CesF is a type III secretion chaperone from Enterobacteriaceae. Its site in this work was the exposed edge of a β-sheet, with acidic loops on either side and a largely hydrophobic patch formed by the sheet and neighbouring helices.

Target sequence: MNEQFLTDLAHTFGITLEEPTDALAFHDNDGHEWILECAPQSEILFFYCYLSNTEPEQMNKILEINSNREMLGMFLLSLKENKVLLNIAFPANKIDITEFTNLMENGYIIKKEIINSFLL

Starting minibinder, 90 residues: VVAIALITLPGGIFFYVYAVSRRRRDSSRYQLLRALSRVLGYAQRLRSRDPEERREARRQLREFLRENPERVEEAFREFDVDGDGRISPD

Co-folded model of the target and the binder:
């Protein structure tokens, strides 16, 4: 049912679809791209933003930031294909549209804090 | 038919959103939607009450259009934003 959740979310945002979708792309105030998609064969959704390419000297900093639960809440920094992602994973049946929009707002705020303080 | 939607949130936060299949993420359609959402985002910032933000948005928009003229032109032909072929910040 994860395609149904994404399709319903797209319709709620006002997007016209000719077929069900398995991912949504977002472009925020600062021009950063976010993706909401489901893992293959999974009930888990991932909402993530590419922040930067990895640098070896930043690995300890990334681990330190990941320990700061007050800053990140349920978000995490992760590495994928030499890139740093700010991401959150959640089951589709645990998040409604209002809660997802709160994740969008919080994600943007957390991203700004990370960029301004740690990864610039 | 609406391919891209604007989501506004408290504190002046906004997102443009569009659907793209995981299998077509490297497709030309995805690249066109990305380009269009970037242009719409810059255009939305031109509505800011902050003159510095408006000035920066104009600079970024001009630079993006200069570096991506073919992609932007195709995106406008492919997607009808407000029914007359113009980008609408709304």
């Amino acid at each position: 049912m994860n395609e149904q959740f994404l399709t319903d979310l797209a319709h709620t945002f006002g997007i016209t679809l000719e077929e069900p979708t398995d991912a949504l792309a977002f472009h925020d105030n600062d021009g950063h791209e976010w993706i909401l998609e489901c893992a293959p064969q999974s009930e888990i959704l991932f909402f993530y933003c590419y922040l930067s390419n990895t640098e070896p000297e930043q690995m300890n900093k990334i681990l330190e930031i990941n320990s700061n639960r007050e800053m990140l809440g349920m978000f995490l920094l992760s590495l994928k294909e030499n890139k740093v992602l700010l991401n959150i994973a959640f089951p589709a049946n645990k998040i409604d549209i209002t809660e997802f929009t709160n994740l969008m707002e919080n994600g943007y705020i957390i991203k700004k804090e990370i960029i301004n303080s740690f990864l610039l | 038919v609406v391919a891209i939607a604007l989501i506004t949130l408290p504190g002046g936060i906004f997102f443009y959103v569009y659907a793209v299949s995981r299998r077509r993420r490297d497709s030309s359609r995805y690249q066109l939607l990305r380009a269009l959402s970037r242009v719409l985002g810059y255009a939305q910032r031109l509505r800011s009450r902050d003159p510095e933000e408006r000035r920066e948005a104009r600079r970024q928009l001009r630079e993006f259009l200069r570096e991506n003229p073919e992609r932007v032109e195709e995106a406008f032909r492919e997607f009808d934003v407000d029914g007359d072929g113009r980008i609408s910040p709304d």

All structures and outcomes here are a model's predictions, and real binding may differ.

In the starting design, the binder's second strand paired with the target's edge from A23 to N29. Side chains from both binder strands met the patch around target F13, F26, M104 and Y108, while the binder's first helix lay over target H27 and E33. Each mutant was made by editing the best design so far and was compared with it.

The first mutant, R34→L, replaced an arginine in the first helix that lay against target E33 and formed a salt bridge with it. It scored far below the starting design. The model could not place the binder reliably, so no new contacts could be read. Leucine cannot pair with a carboxylate, and the loss of that pairing was the likely cause.

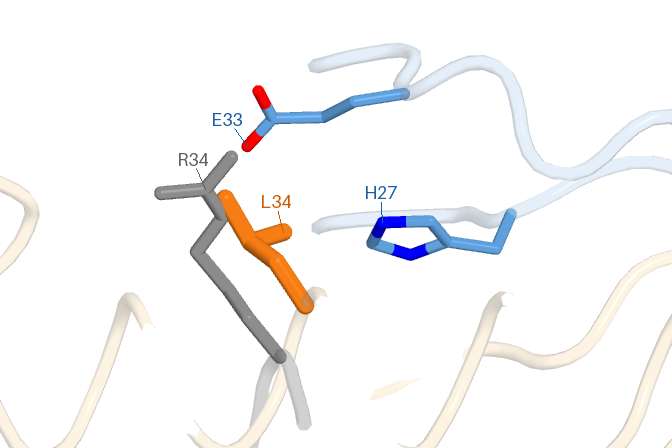
R34→L beside target H27 and E33, with the old side chain in gray, the new one in orange and target residues in blue. These views use one predicted model apiece and draw its polar contacts as dashes; the text counts only contacts that most of the models share.

I13→H changed a second-strand residue that rested on target Y108. This mutant also fell far below the start, with no dependable binding arrangement. A polar imidazole was probably a poor substitute for an aliphatic side chain at the rim of the hydrophobic patch.

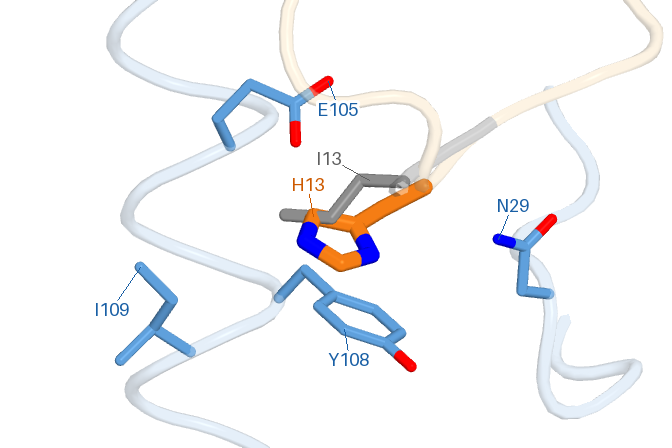
I13→H with target N29, E105, Y108 and I109.

Y30→F/R38→L altered two residues of the first helix: Y30 hydrogen-bonded to target E33, and R38 leaned on target H27. The mutant scored about level with the start and was not kept. F30 had no lasting contact, while L38 touched target H27 and G31. Neither the hydroxyl nor the charge seemed essential, although the edits could have offset each other.

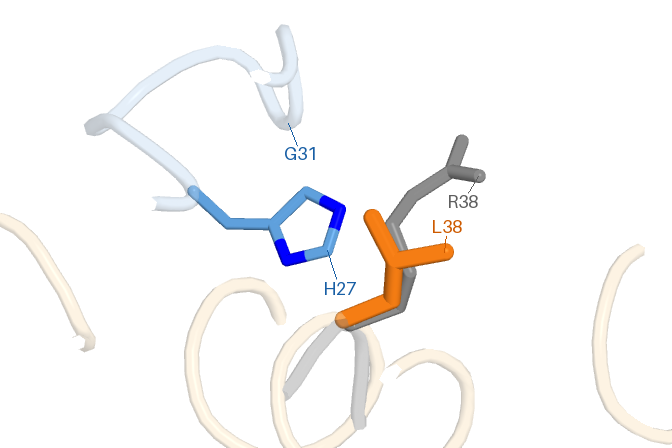
R38→L with target H27 and G31.

In F14→R/R25→K, the old strand phenylalanine lay against target N29, and the old loop arginine made a salt bridge to target E37 and a hydrogen bond to target Y48. The pair was predicted to destabilize the complex. R14 kept the backbone hydrogen bonds to target N29 but lost the packing, and K25 held neither former partner. Either loss could have been responsible.

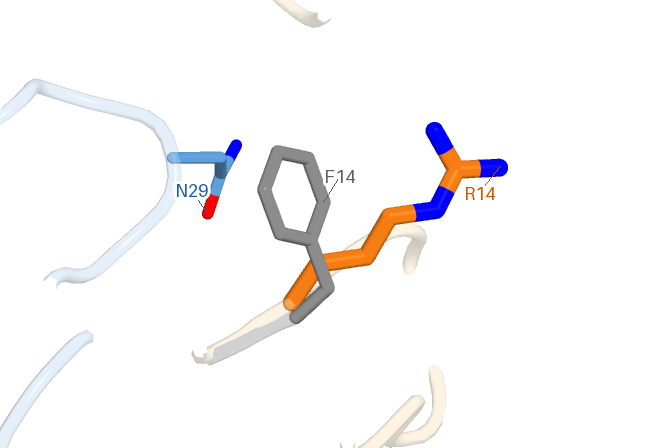
F14→R next to target N29.

G41→A added a methyl group at a first-helix position with no regular target contact. It scored above the start and became the best design so far. A41 only grazed target H27, D28, N29 and G31, but binder Y42 now met target G31, binder R45 formed a salt bridge with target D30, and binder I13 reached target E105. Alanine favors helices more than glycine does, so it may have steadied this segment against the target loop.

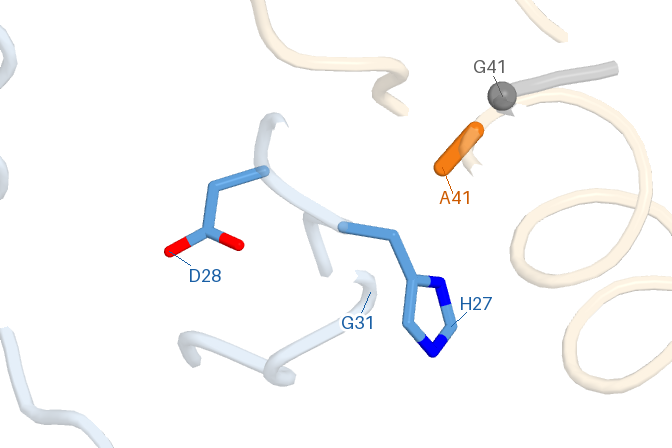
G41→A with target H27, D28 and G31.

I87→V shortened a loop residue near the binder's C-terminus that made no sustained contact with CesF. The edit was predicted to stabilize the complex and was carried forward with A41. Valine made no such contact either, so the interface does not explain the gain.

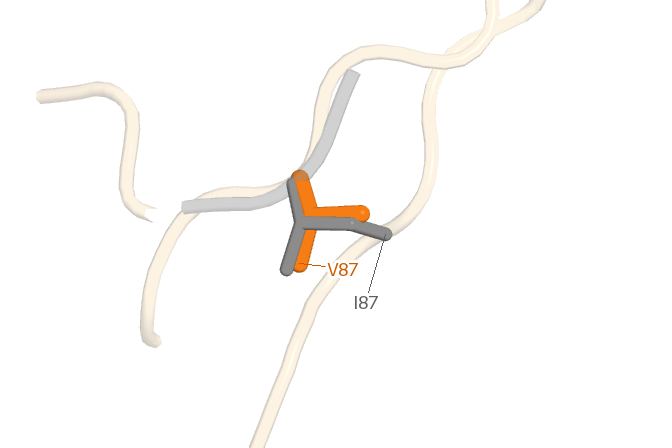
I87→V, with no target residue near enough to be drawn.

F14→G/R24→P removed the ring lying on target N29, along with a loop arginine that by then formed a salt bridge with target E19. The result scored far below the best design so far. G14 retained only the backbone hydrogen bonds, and P24 had no target partner. Glycine may have loosened the pairing strand, and proline may have distorted the loop as well as removing a charge, but their effects could not be separated.

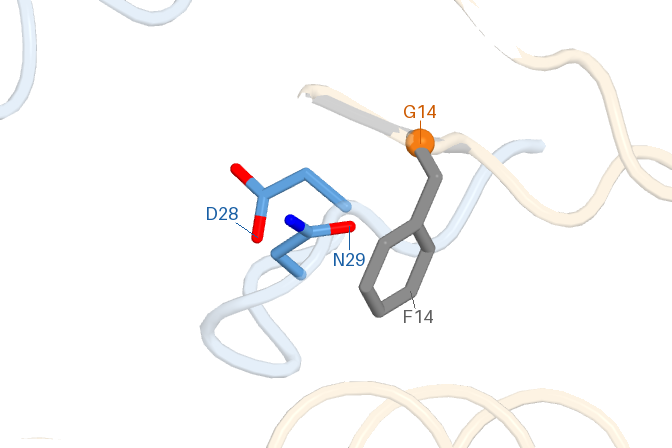
F14→G with target D28 and N29.

Q60→L replaced a second-helix glutamine that hydrogen-bonded to the backbone of target D30. It was predicted to destabilize the complex. Leucine's side chain cannot make that bond and lost touch with the target, a loss that new contacts elsewhere apparently did not repay.

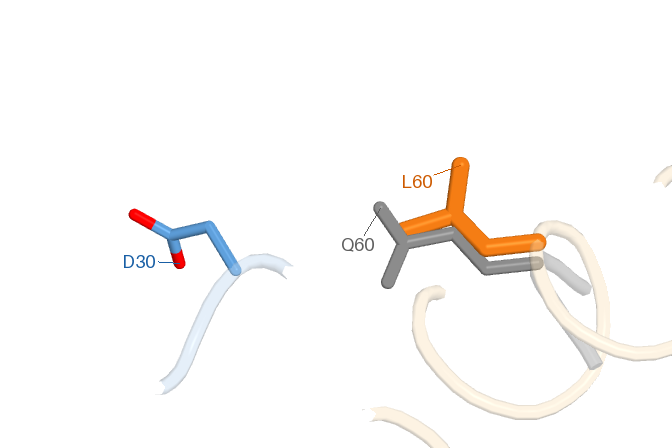
Q60→L near target D30.

V20→I enlarged the residue at the end of the second strand, which paired with the backbone of target A23 and touched target A25. The prediction was essentially unchanged, and valine stayed. I20 spread across target A23, L24 and A25 and added a backbone hydrogen bond to target T21, while binder V17 lost target L24. The larger side chain may simply have redistributed the packing.

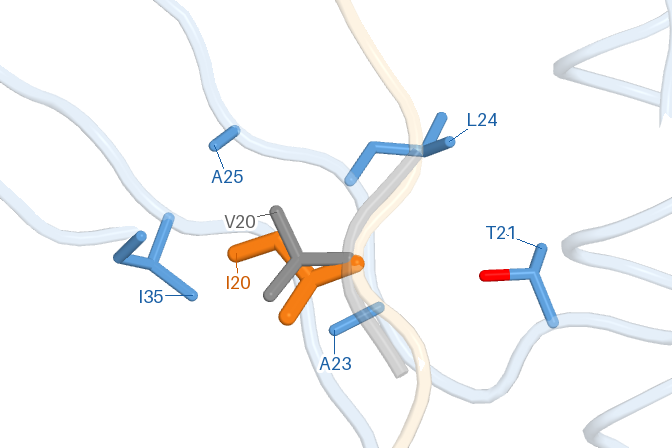
V20→I with target T21, A23, L24, A25 and I35.

F15→L/V17→I changed two second-strand residues facing the hydrophobic patch. F15 had sat against target F26, D28, W34 and M104, and V17 against target F13, I15, L24 and F26. The mutant ranked far below the best design so far, and its position on the target was uncertain. Both replacements were hydrophobic, which suggests that shape mattered at one or both positions.

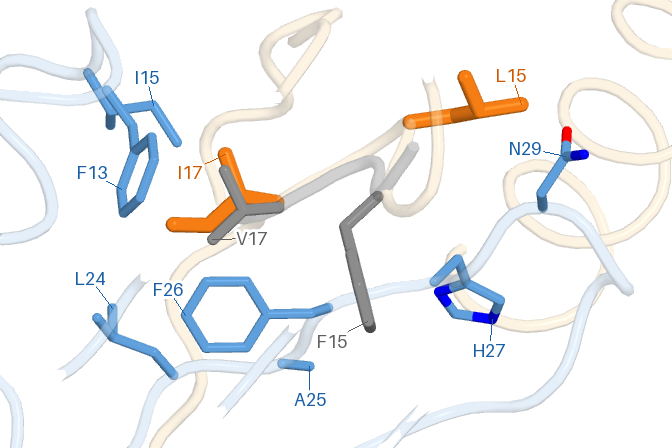
F15→L/V17→I with target F13, I15, L24, F26 and nearby residues.

Y42→L exchanged a first-helix tyrosine that covered target G31. It scored below the best design so far. Leucine still reached that glycine, but binder Q60 lost its bond to target D30, and binder V17 and V20 each lost some packing. The tyrosine may have helped position the surrounding structure against the target.

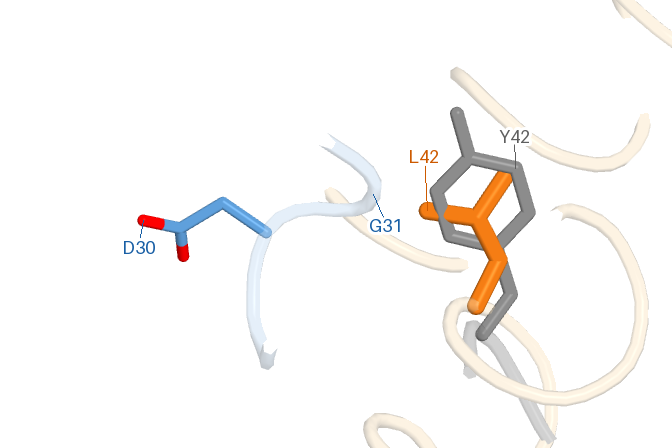
Y42→L with target D30 and G31.

F14→H/S21→N changed the ring on target N29 and a loop serine that only brushed target D22. Together the edits were predicted to stabilize the complex, and both were kept. H14 preserved the packing and backbone bonds at target N29, while N21 lay against target P20 and hydrogen-bonded to its backbone. New backbone bonds joined binder V2 to target G14 and binder V20 to target D22, although binder R25 lost its salt bridge to target E37. A polar ring may suit the neighbouring asparagine, and the extended pairing may have helped, but neither edit was tested alone.

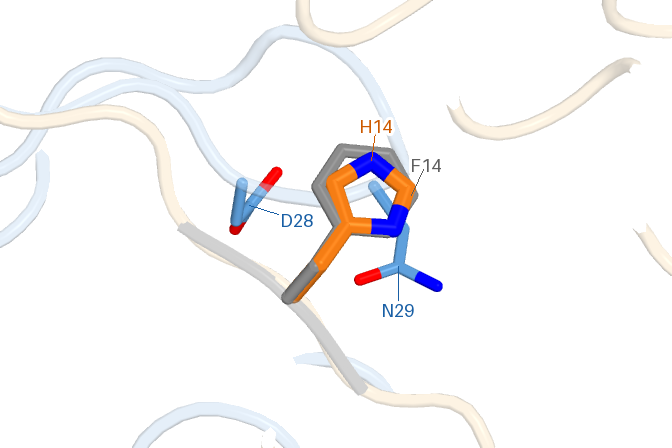
F14→H with target D28 and N29.

V1→R/Y42→T replaced the N-terminal valine, then resting on target G14, and the tyrosine, then covering target D30 and G31. This mutant scored below the new best design. Both new side chains made only glancing contact, and target D30 lost its salt bridge with binder R45 and its hydrogen bond with binder Q60. That hydrogen bond had also broken with leucine at 42, which suggests a supporting role for the tyrosine, though R1 may have contributed to the decline.

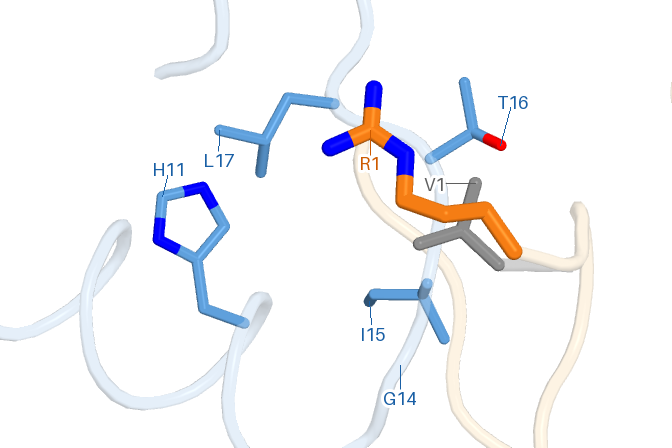
V1→R with target H11, G14, I15, T16 and L17.

R34→M put a long, uncharged side chain in place of the arginine paired with target E33. It was predicted to destabilize the complex. Methionine lost that glutamate and only skimmed target H27. As with leucine, the missing positive charge was the likeliest reason.

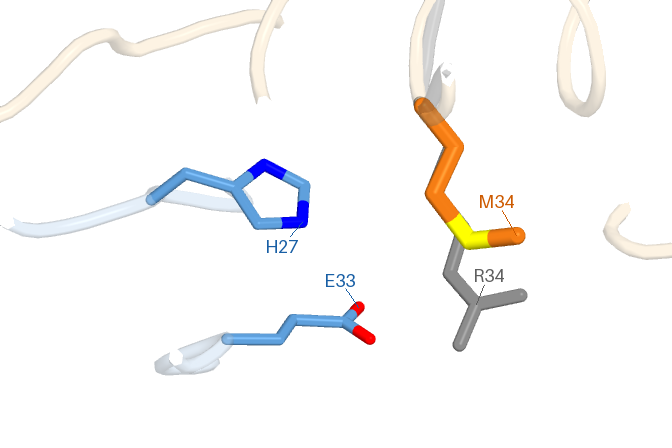
R34→M with target H27 and E33.

F15→L, this time alone, replaced the ring set among target F26, D28, W34 and M104. It scored far below the best design so far. Leucine kept the other partners but no longer reached target W34, and the recently gained backbone bonds to target G14 and D22 disappeared. The pocket probably needs a larger, flat side chain. This edit could have accounted for the earlier result with V17→I, whose own effect remained unknown.

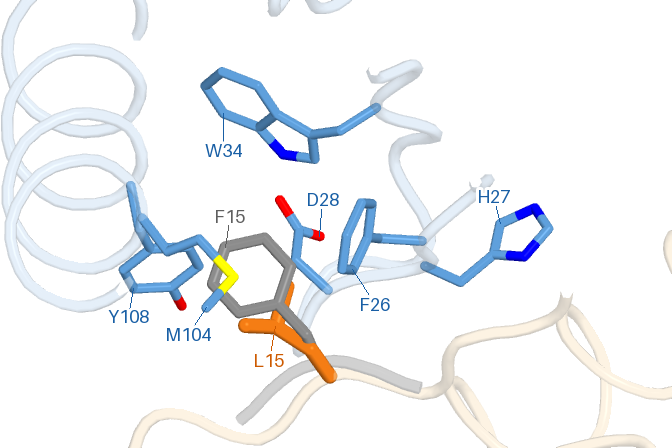
F15→L with target F26, H27, D28, W34, M104 and Y108.

Y18→M changed a second-strand residue that paired with the backbone of target A25 and also lay against it. The mutant came in below the best design so far. Methionine kept both interactions, so the local contacts did not explain the drop. The backbone bonds to target G14 and D22 were again lost, perhaps because methionine supports a strand less well than tyrosine.

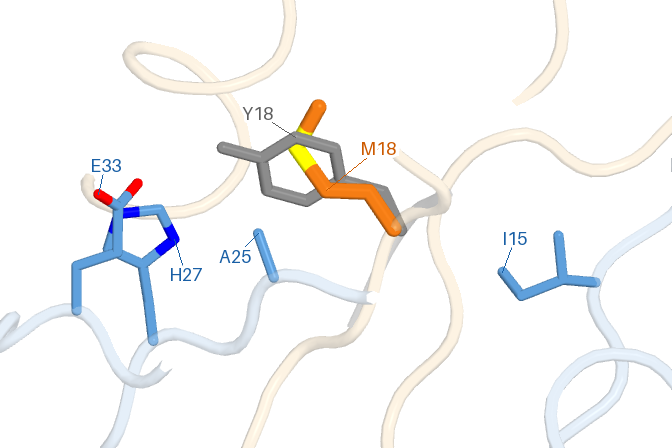
Y18→M with target I15, A25, H27 and E33.

N21→V/P89→E replaced two loop residues, the asparagine bonded to target P20 and a proline touching target T16. It scored about the same as the best design so far and was not adopted. V21 made only faint contact with target E19, P20 and D22, and E89 had no stable partner. Unless the edits compensated for each other, the old contacts were probably dispensable.

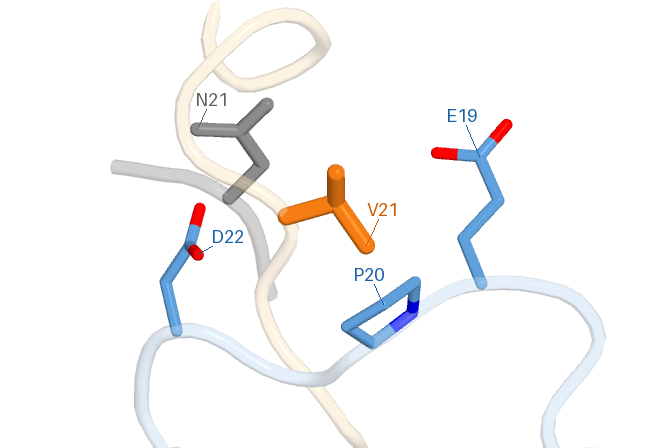
N21→V with target E19, P20 and D22.

The best design overall carried F14→H/S21→N/G41→A/I87→V. It scored far above the start, and its interface was predicted with confidence.

Final sequence: VVAIALITLPGGIHFYVYAVNRRRRDSSRYQLLRALSRVLAYAQRLRSRDPEERREARRQLREFLRENPERVEEAFREFDVDGDGRVSPD

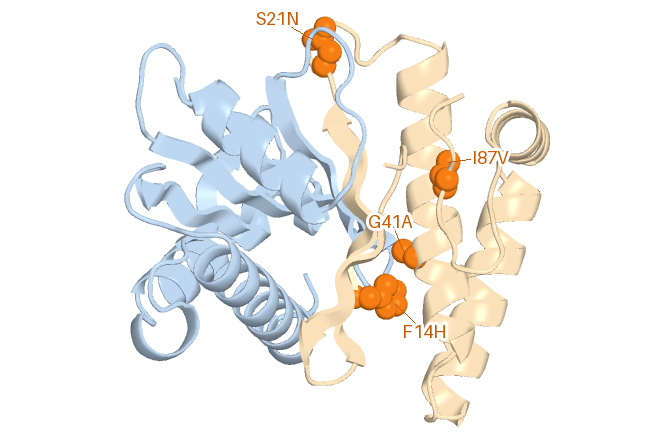
The final complex, with CesF in pale blue, the binder in pale orange and the side chains that differ from the start as orange spheres.

Against this site, the predictions favor a binder strand that pairs with the target's edge from D22 to N29 and turns well-fitted hydrophobic side chains toward the patch. Binder F15, reaching target W34, and binder I13, on target Y108, had the clearest support. Binder I7, L9 and V17 completed that surface but were not tested individually. Tyrosine was preferred to methionine at binder position 18. At position 14, a ring lying on target N29 appeared useful, though all the evidence came from paired edits.

On the binder's helices, the predictions favor polar partners for the target's acidic residues: R34 for the side chain of target E33, and Q60 for the backbone of target D30. They also favor alanine over glycine at binder position 41, and tyrosine at 42 over the target's D30–G31 turn. Binder positions 20, 21, 30, 38 and 89 tolerated the changes tried, and valine at 87 helped for no visible reason. The changes to avoid are removing the charge at 34, shrinking the rings at 15 or 42, putting a polar side chain at 13 and giving up the hydrogen bond at 60.